Side-chain changes in a minibinder against aldose 1-epimerase

The target is aldose 1-epimerase from Burkholderiaceae.

Target sequence: MFRLRIDYPDNGEIESLERVIKANPDEPTLDVSLTVRVRREVVLPIALHPTFAVPAEGVEVVGCSHQAIHTYPAPTEPGVSKILPDRTAASLTALPTETGSIDVTRLPLTVATEEILQMAGCQPPFVLRYPASGADVLLDWNAEELPDALLWISNGGRAHSPWCGRNFALGVEPANSFFDLGRVVVPPADHPLVMRSGLRFLVDEPRTICYRLSVRAM

Starting binder sequence: TVEVTFTSKTGVVVTVEYDPEESPKKIKAMPDSLDGEDDVVVQVVVEVKNEDGTIIVTITVIIADPSVDPDDLTEDTEGAEVFTETVEV

A model of the two together, with the target as the first chain:
């Protein structure tokens, strides 16, 4: 068992966070929990941050059933990102670009880029396929409280130090939020994600939010 | 079971508990995104080595200002506080 506890000393909204990672000794499964304790009743945007390796040998984003995909409201990395901002798509295989579309289901991509997408209305598990390992990785969570998956594709598009064009990773983030913008940006009233306000937390009622990682043979 | 506690300059207390028999041998834990205010960026790295039958656990905690992008956080990040403890098990 791994336990990380953060206790905040000030009068802010959050009193403590506690993350527990528990391995199952008999199965290739990790149970990850986040317990939130607040000092006052609040609604907080939330995204969990599982991040996955993208090896040179490749990973297939099989994904999950979903209702829509929304592209980031601005260029993810100005001058680098290829996906057009503030668009809606049905599939990860055809995301809009200036020259047509891009398929992001087979990583790494052939172009250096950084992309953020929100997959709305997910039906977990979200599946990643690692053909060189002969394995699928499954991410499972409660979609009733975290309806979406925020996708962060880092594909060598961070040219500045310390990255120097070498970061290749995929974030698949169970979320109830407006992208990673939380309470910083007010969504337009007509944006499809406007109701992604987060979760309610009550004083003296710690709330636990869970996800599971598992591995199976392809 | 290894337990370590660190306190930041701003009074944030970070407690890590790790059991090498029931946990992955390498962990990198990043903060979840809950609130853009008053949240610090905390990264925890746990590494386990076996040196001639002796189990050695190293726990590194990095604490930074919430303005730091968690994906950019390293031990060399300007203004970051780095805490390291090594324990024989």
């Amino acid at each position: 068992m791994f336990r990380l506890r953060i206790d905040y000393p000030d009068n802010g909204e959050i009193e403590s966070l506690e993350r527990v990672i528990k391995a199952n000794p008999d199965e290739p499964t990790l149970d990850v929990s986040l317990t939130v304790r607040v000092r006052r009743e609040v609604v907080l945007p939330i995204a969990l941050h599982p991040t996955f390796a993208v090896p040179a040998e490749g990973v297939e984003v099989v994904g999950c059933s979903h209702q829509a995909i929304h592209t980031y409201p601005a260029p993810t990395e100005p001058g680098v990102s290829k996906i057009l901002p503030d668009r809606t798509a049905a599939s990860l295989t055809a995301l809009p670009t200036e020259t047509g579309s891009i398929d992001v289901t087979r990583l790494p991509l052939t172009v250096a880029t950084e992309e953020i997408l929100q997959m709305a209305g997910c039906q977990p598990p979200f599946v990643l396929r690692y053909p060189a390992s002969g394995a699928d990785v499954l991410l499972d969570w409660n979609a009733e409280e975290l309806p979406d998956a925020l996708l962060w594709i880092s594909n060598g598009g961070r040219a500045h130090s310390p990255w120097c064009g070498r970061n290749f990773a995929l974030g698949v983030e169970p979320a109830n939020s407006f992208f990673d913008l939380g309470r910083v940006v007010v969504p337009p009233a007509d944006h499809p994600l406007v109701m992604r306000s987060g979760l309610r937390f009550l004083v003296d009622e710690p709330r636990t939010i869970c996800y599971r990682l598992s591995v199976r043979a392809m | 079971t290894v337990e370590v506690t660190f306190t930041s300059k701003t009074g944030v207390v970070v407690t890590v508990e790790y059991d090498p028999e029931e946990s992955p041998k390498k962990i990198k834990a990043m903060p979840d995104s809950l609130d853009g205010e008053d949240d610090v960026v905390v990264q925890v790295v746990v590494e386990v080595k076996n040196e001639d039958g002796t189990i050695i656990v190293t726990i590194t905690v990095i604490i930074a200002d919430p303005s730091v992008d968690p994906d950019d956080l390293t031990e060399d990040t300007e203004g970051a506080e780095v805490f390291t403890e090594t324990v024989e098990v």

All structures and binding outcomes here are computational estimates, and none has been measured.

1. The first trial makes the binder change Pro24Ala, and predicted affinity goes down. This loop proline only grazes target Leu30, and alanine has no lasting contact. So small a difference hardly explains the decline, though proline's rigidity may help shape the loop. The starting sequence remains the working design.

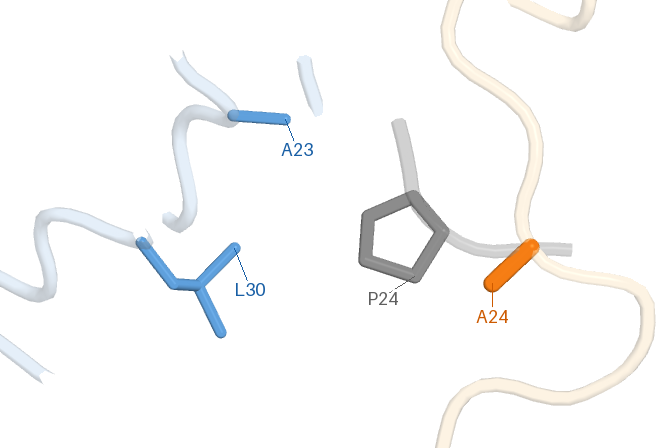
Pro24Ala, with the old side chain in gray, the new one in orange and target Ala23 and Leu30 in blue. Dashes in these pictures mark polar contacts in a single prediction; the description keeps to bonds found in a majority of the models.

2. With Thr10Ser and Asp71Asn, predicted binding is essentially unchanged. Either residue at loop position 10 brushes target Pro9. Binder Asp71, also in a loop, rests against target Trp163, whereas the neutral asparagine only skims that ring and its neighbors. Neither change is kept.

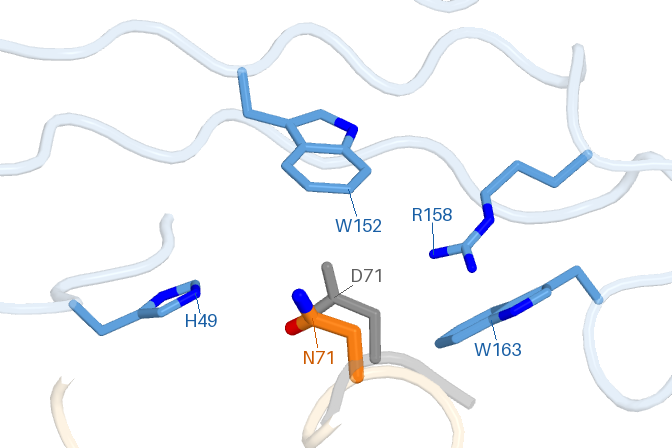
Asp71Asn beside target His49, Trp152, Arg158 and Trp163.

3. If Val13Phe and Pro31Asp are tested together, they should come out behind the working design. Strand position 13 retains its backbone hydrogen bond to target Asp7. Loop position 31 shifts its light contacts from target Arg19 and His49 toward Ile6, Tyr8 and Leu17, and binder Asp32 loses its hydrogen bond to the target His49 backbone. A charge may sit poorly near that largely nonpolar patch, but neither change is isolated. Both are dropped.

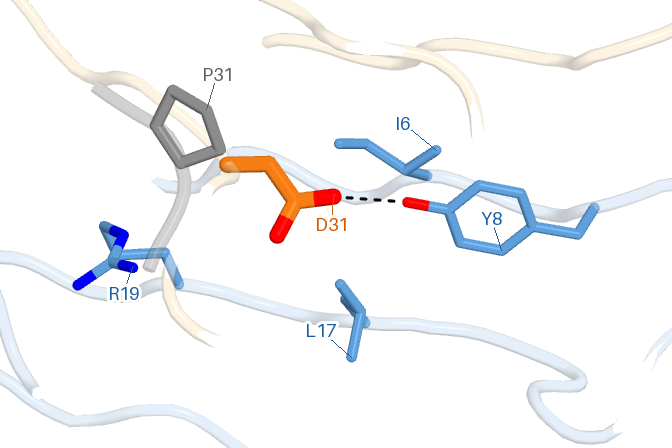
Pro31Asp with target Ile6, Tyr8, Leu17 and Arg19.

4. Consider Gly11Ser with Glu17Asp. Relative to the working design, predicted affinity is greatly lowered, and both are discarded. Before the changes, binder Gly11 lightly meets target Asp7 and Pro9, while Glu17, on the same binder strand, makes a backbone hydrogen bond and a salt bridge with target Arg3. The variant cannot be placed reliably, so its contacts cannot tell us which change matters.

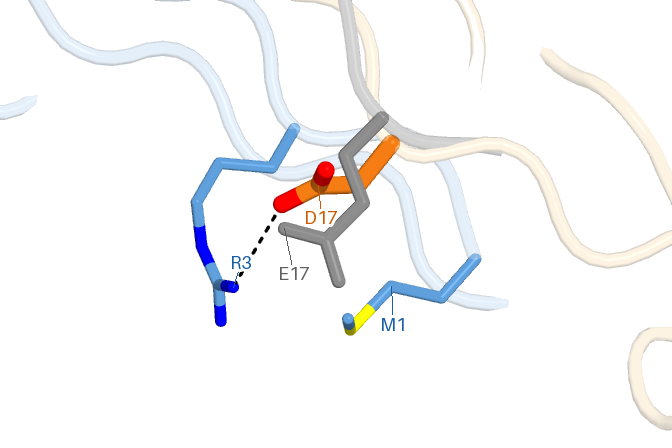
Glu17Asp with target Met1 and Arg3.

5. As a result of Asp35Asn, predicted affinity holds. The amide removes a repulsion between this binder loop and target Glu13, but gives up a salt bridge to target Arg183 and lies against target Gly182 instead. Elsewhere, binder Thr74 gains contact with target Pro162, and binder Met30 loses its backbone hydrogen bond to target Arg19. Gains and losses plausibly cancel, and Asp35 stays.

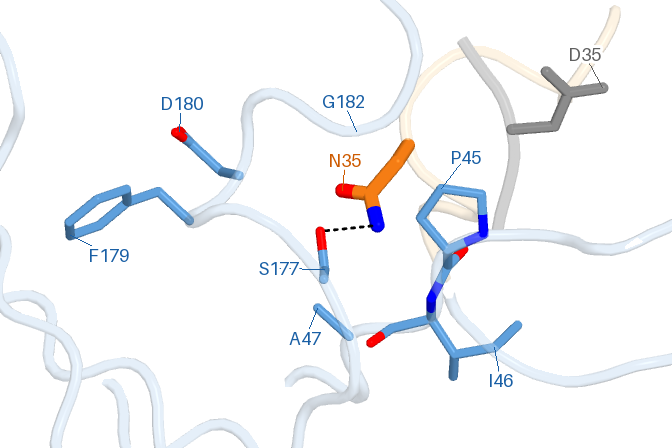
Asp35Asn among target residues including Pro45, Ala47, Asp180 and Gly182.

6. Introduce Ser33Lys and what you get is an improvement in predicted binding. This loop position keeps its backbone hydrogen bond to target Ala47, while the longer side chain lies along target Ala47 and His49 and forms a salt bridge with target Glu173. Binder Asp35 also gains a backbone hydrogen bond to target Pro45. Lysine probably suits the site by offering both a hydrocarbon stem and a positive tip. It joins the working design.

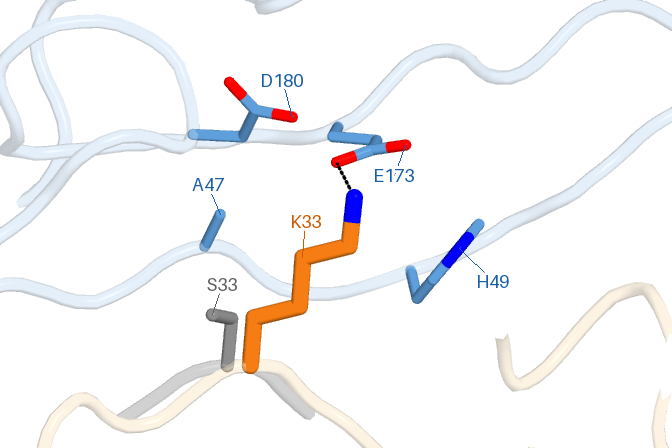
Ser33Lys with target Ala47, His49, Glu173 and Asp180.

7. For the loop changes Asp32Gln and Asp69Glu, predicted affinity is down. Neutral Gln32 loses the salt bridge to target Arg19, and neighboring binder Lys33 loses its hold on target Ala47 and Glu173. Glu69 keeps its charge but not the salt bridge to target Arg158. Either change could be responsible, and neither is kept.

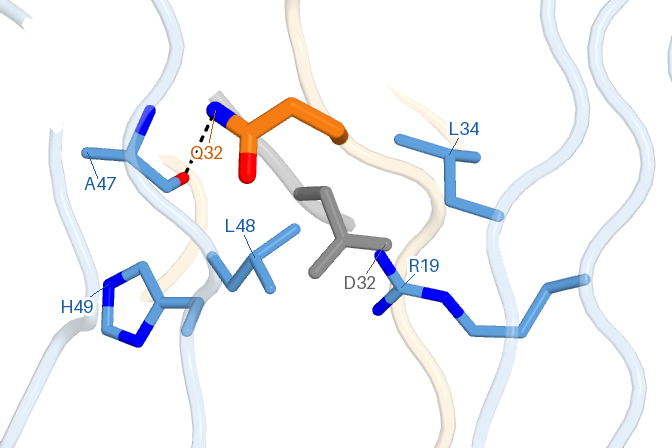
Asp32Gln with target Arg19, Leu34, Ala47, Leu48 and His49.

8. The change is Pro31Leu, and predicted binding is greatly weakened. The proline makes only glancing contact with target Arg19 and His49, and the variant has no trustworthy bound position. Contacts do not explain the loss, but proline may set the loop shape that presents binder Asp32 and Lys33. It is retained.

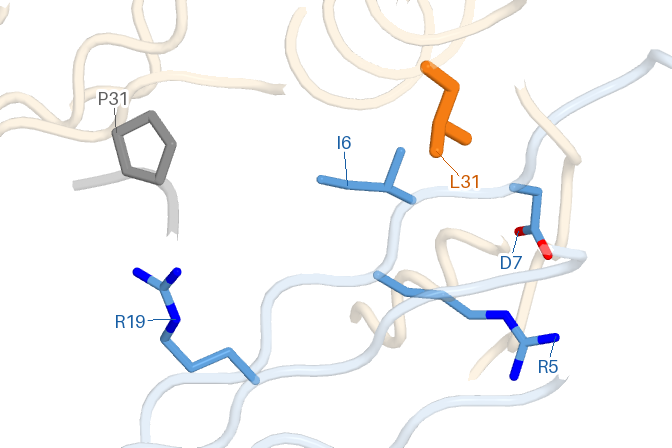
Pro31Leu, overlaid on the earlier design's pose, with target Arg5, Ile6, Asp7 and Arg19.

9. If Gly36Ser is tested, it is expected to come out level with the working design. Where the loop glycine hardly engages, serine hydrogen-bonds to target Glu13 and rests against target Ile14 and Leu44. However, binder Leu34 loses its packing against target Ile14, as does binder Asp72 against target Trp163. The new contacts may merely replace old ones, and glycine stays.

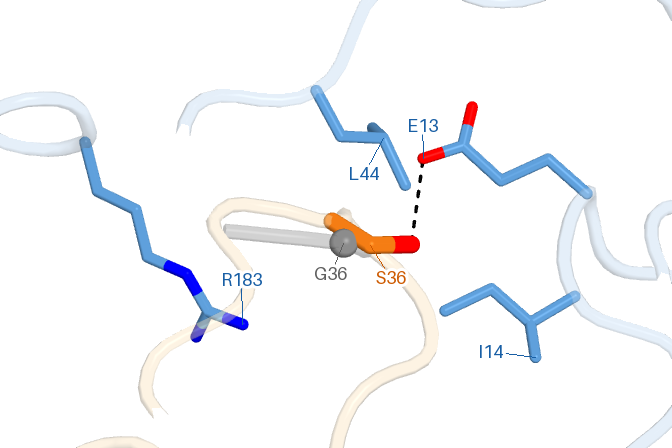
Gly36Ser with target Glu13, Ile14, Leu44 and Arg183.

10. Consider Val13Ile. Predicted affinity is neither raised nor lowered. Both residues join target Asp7 through a backbone hydrogen bond, to which an extra side-chain carbon presumably adds nothing. Valine remains.

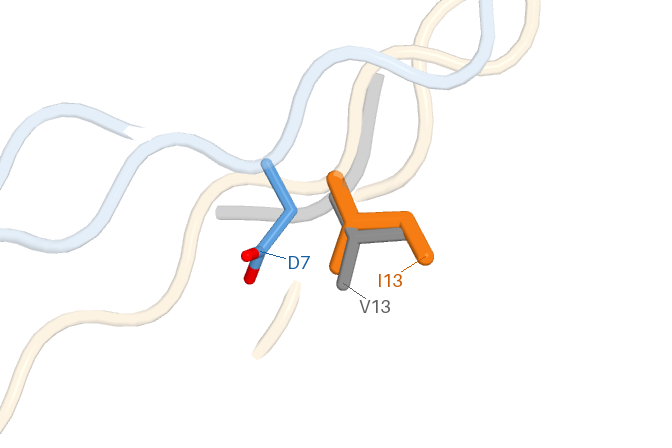
Val13Ile beside target Asp7.

11. As a result of Asp32Glu and Asp69Glu, predicted affinity decreases. Glu32 preserves the salt bridge to target Arg19 but loses the hydrogen bond to the target His49 backbone, and binder Asp35 loses its backbone bond to target Pro45. Glu69 again fails to pair with target Arg158. Since both charges are conserved, length seems to matter at one or both sites. The aspartates stay.

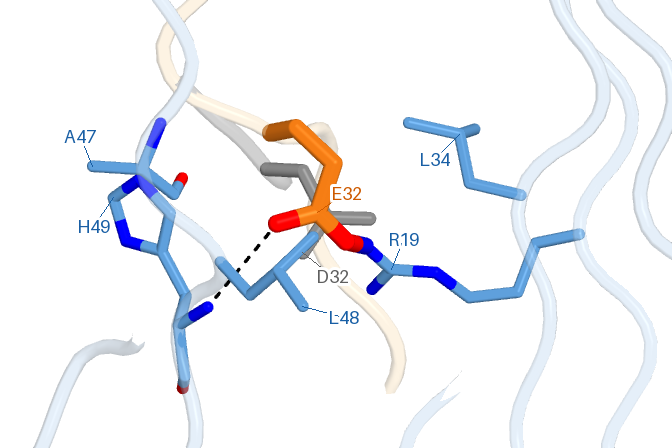
Asp32Glu with target Arg19, Leu34, Leu48 and His49.

12. Introduce Gly36Ser with Asp72Arg and you get no real shift in predicted binding. Ser36 again bonds to target Glu13, while binder Leu34 again loses target Ile14. At loop position 72, arginine trades contact with target Trp163 for a salt bridge to target Glu77, but approaches the positive target Arg158. Attraction and repulsion may offset each other. Neither change is adopted.

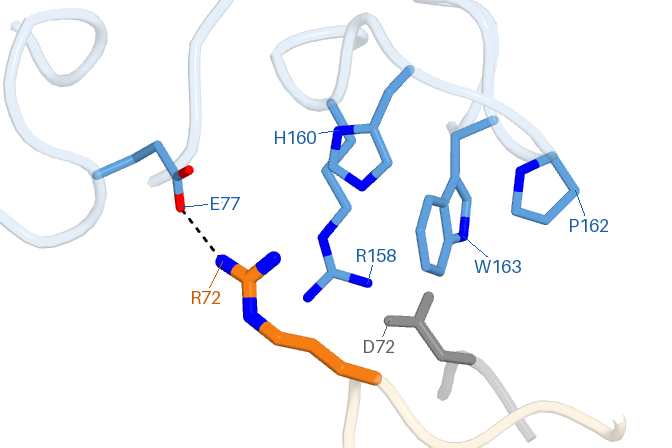
Asp72Arg with target Glu77, Arg158, His160, Pro162 and Trp163.

13. With Pro24Gln and Asp32Val, predicted affinity goes down. Gln24 loses proline's faint contacts. Val32 leans on target Ile6 and Arg19 but cannot form aspartate's salt bridge, and backbone hydrogen bonds vanish between binder Glu22 and target Met1 and between binder Lys33 and target Ala47. Both loops appear disturbed, so the blame cannot be divided. The pair is dropped.

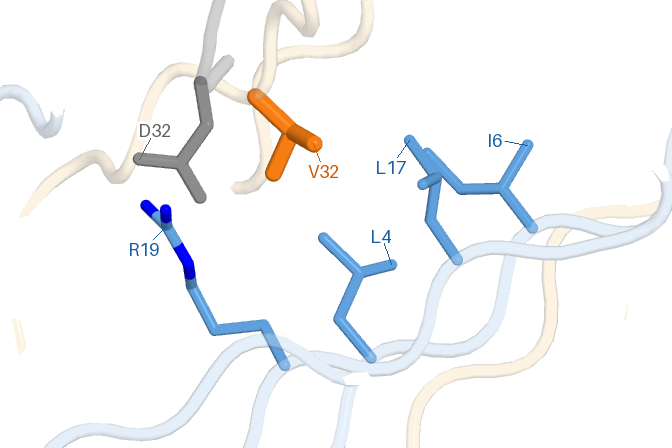
Asp32Val, with the old binder overlaid on the new pose, near target Leu4, Ile6, Leu17 and Arg19.

14. The change is Gly11Met, and predicted binding is far weaker than the working design's. Glycine only skims target Asp7 and Pro9, and the variant yields no dependable complex. Together with trial 4, this suggests that the strand needs glycine's small size or backbone freedom here. Glycine is kept.

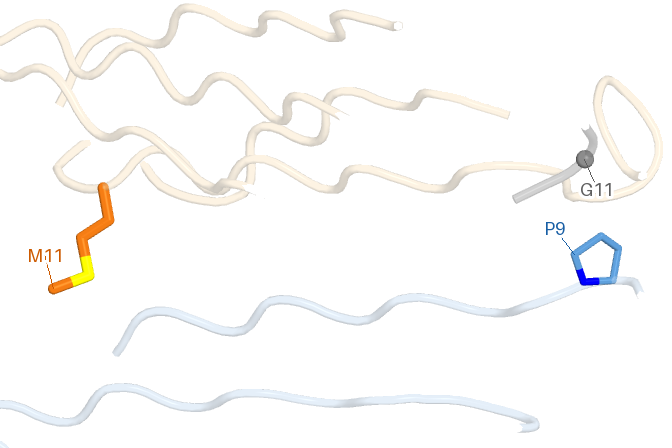
Gly11Met, overlaid on the earlier design's pose, beside target Pro9.

15. If Ala29His and Asp35Gly are tested together, they should come out ahead of the working design. On its strand, Ala29 touches target Phe2, whereas histidine reaches target Leu4 and Arg19 and hydrogen-bonds to the latter. Gly35 sheds most of aspartate's contacts but keeps a backbone hydrogen bond to target Arg183. Binder Val14 gains contact with target Ile6, while binder Met30 loses its bond to target Arg19. A polar ring may suit this mixed surface, and glycine may relax the loop, but their contributions are not separated. Both are carried forward.

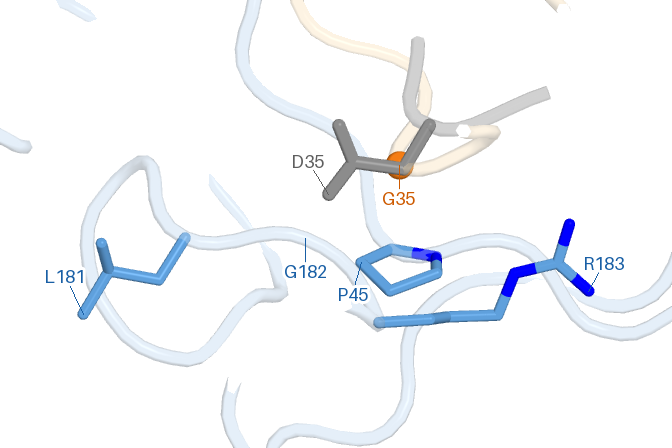
Asp35Gly with target Pro45, Leu181, Gly182 and Arg183.

16. Consider Glu17Asp with Val40Ile. Predicted affinity stays about where it is. The shorter Asp17 loses the salt bridge to target Arg3 but retains the backbone bond. In its loop, Ile40 rests on target Tyr8 as valine does and adds a backbone hydrogen bond to it. Compensation is possible, but the result points toward Gly11Ser as the main problem in trial 4. Neither change is kept.

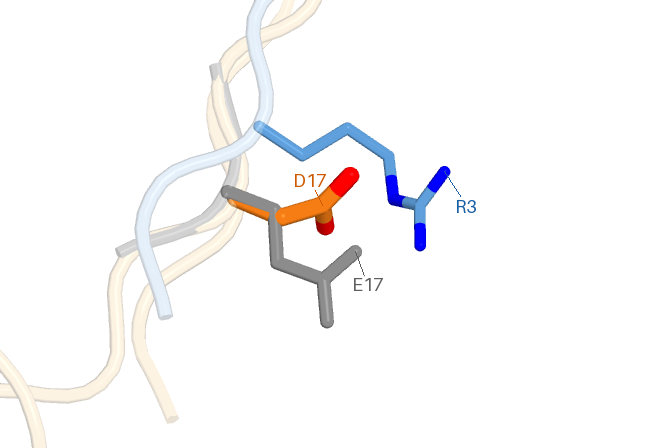
Glu17Asp beside target Arg3.

The best design overall carries Ala29His, Ser33Lys and Asp35Gly. It is predicted to bind far better than the start, with a confidently modelled interface.

Final binder sequence: TVEVTFTSKTGVVVTVEYDPEESPKKIKHMPDKLGGEDDVVVQVVVEVKNEDGTIIVTITVIIADPSVDPDDLTEDTEGAEVFTETVEV

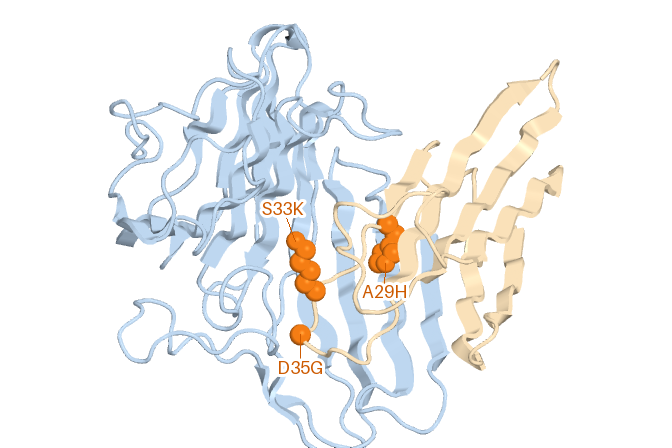
The whole final complex, with the target in pale blue, the binder in pale orange and side chains that differ from the start as orange spheres.

The predictions favor a binder that pairs its backbone at positions 13, 15 and 17 with target Asp7, Arg5 and Arg3. Beside that pairing, hydrophobic side chains at binder positions 14, 16, 18, 27, 42, 44 and 46 cover target Phe2, Leu4 and Ile6. In the central binder loop, they favor a short acid at 32 for target Arg19, a long positive side chain at 33 for target Glu173, and a nonpolar Leu34 against target Ile14, Leu17 and Ile46. Binder His29 and Gly35 are favored as a pair, while binder Asp71, Asp72 and Thr74 add a patch around target Arg158 and Trp163.

The predictions argue against replacing binder Gly11, Pro24 or Pro31, although these hardly touch the target. They also favor keeping binder Asp32 and Asp69, with the caution that neither is ever changed alone.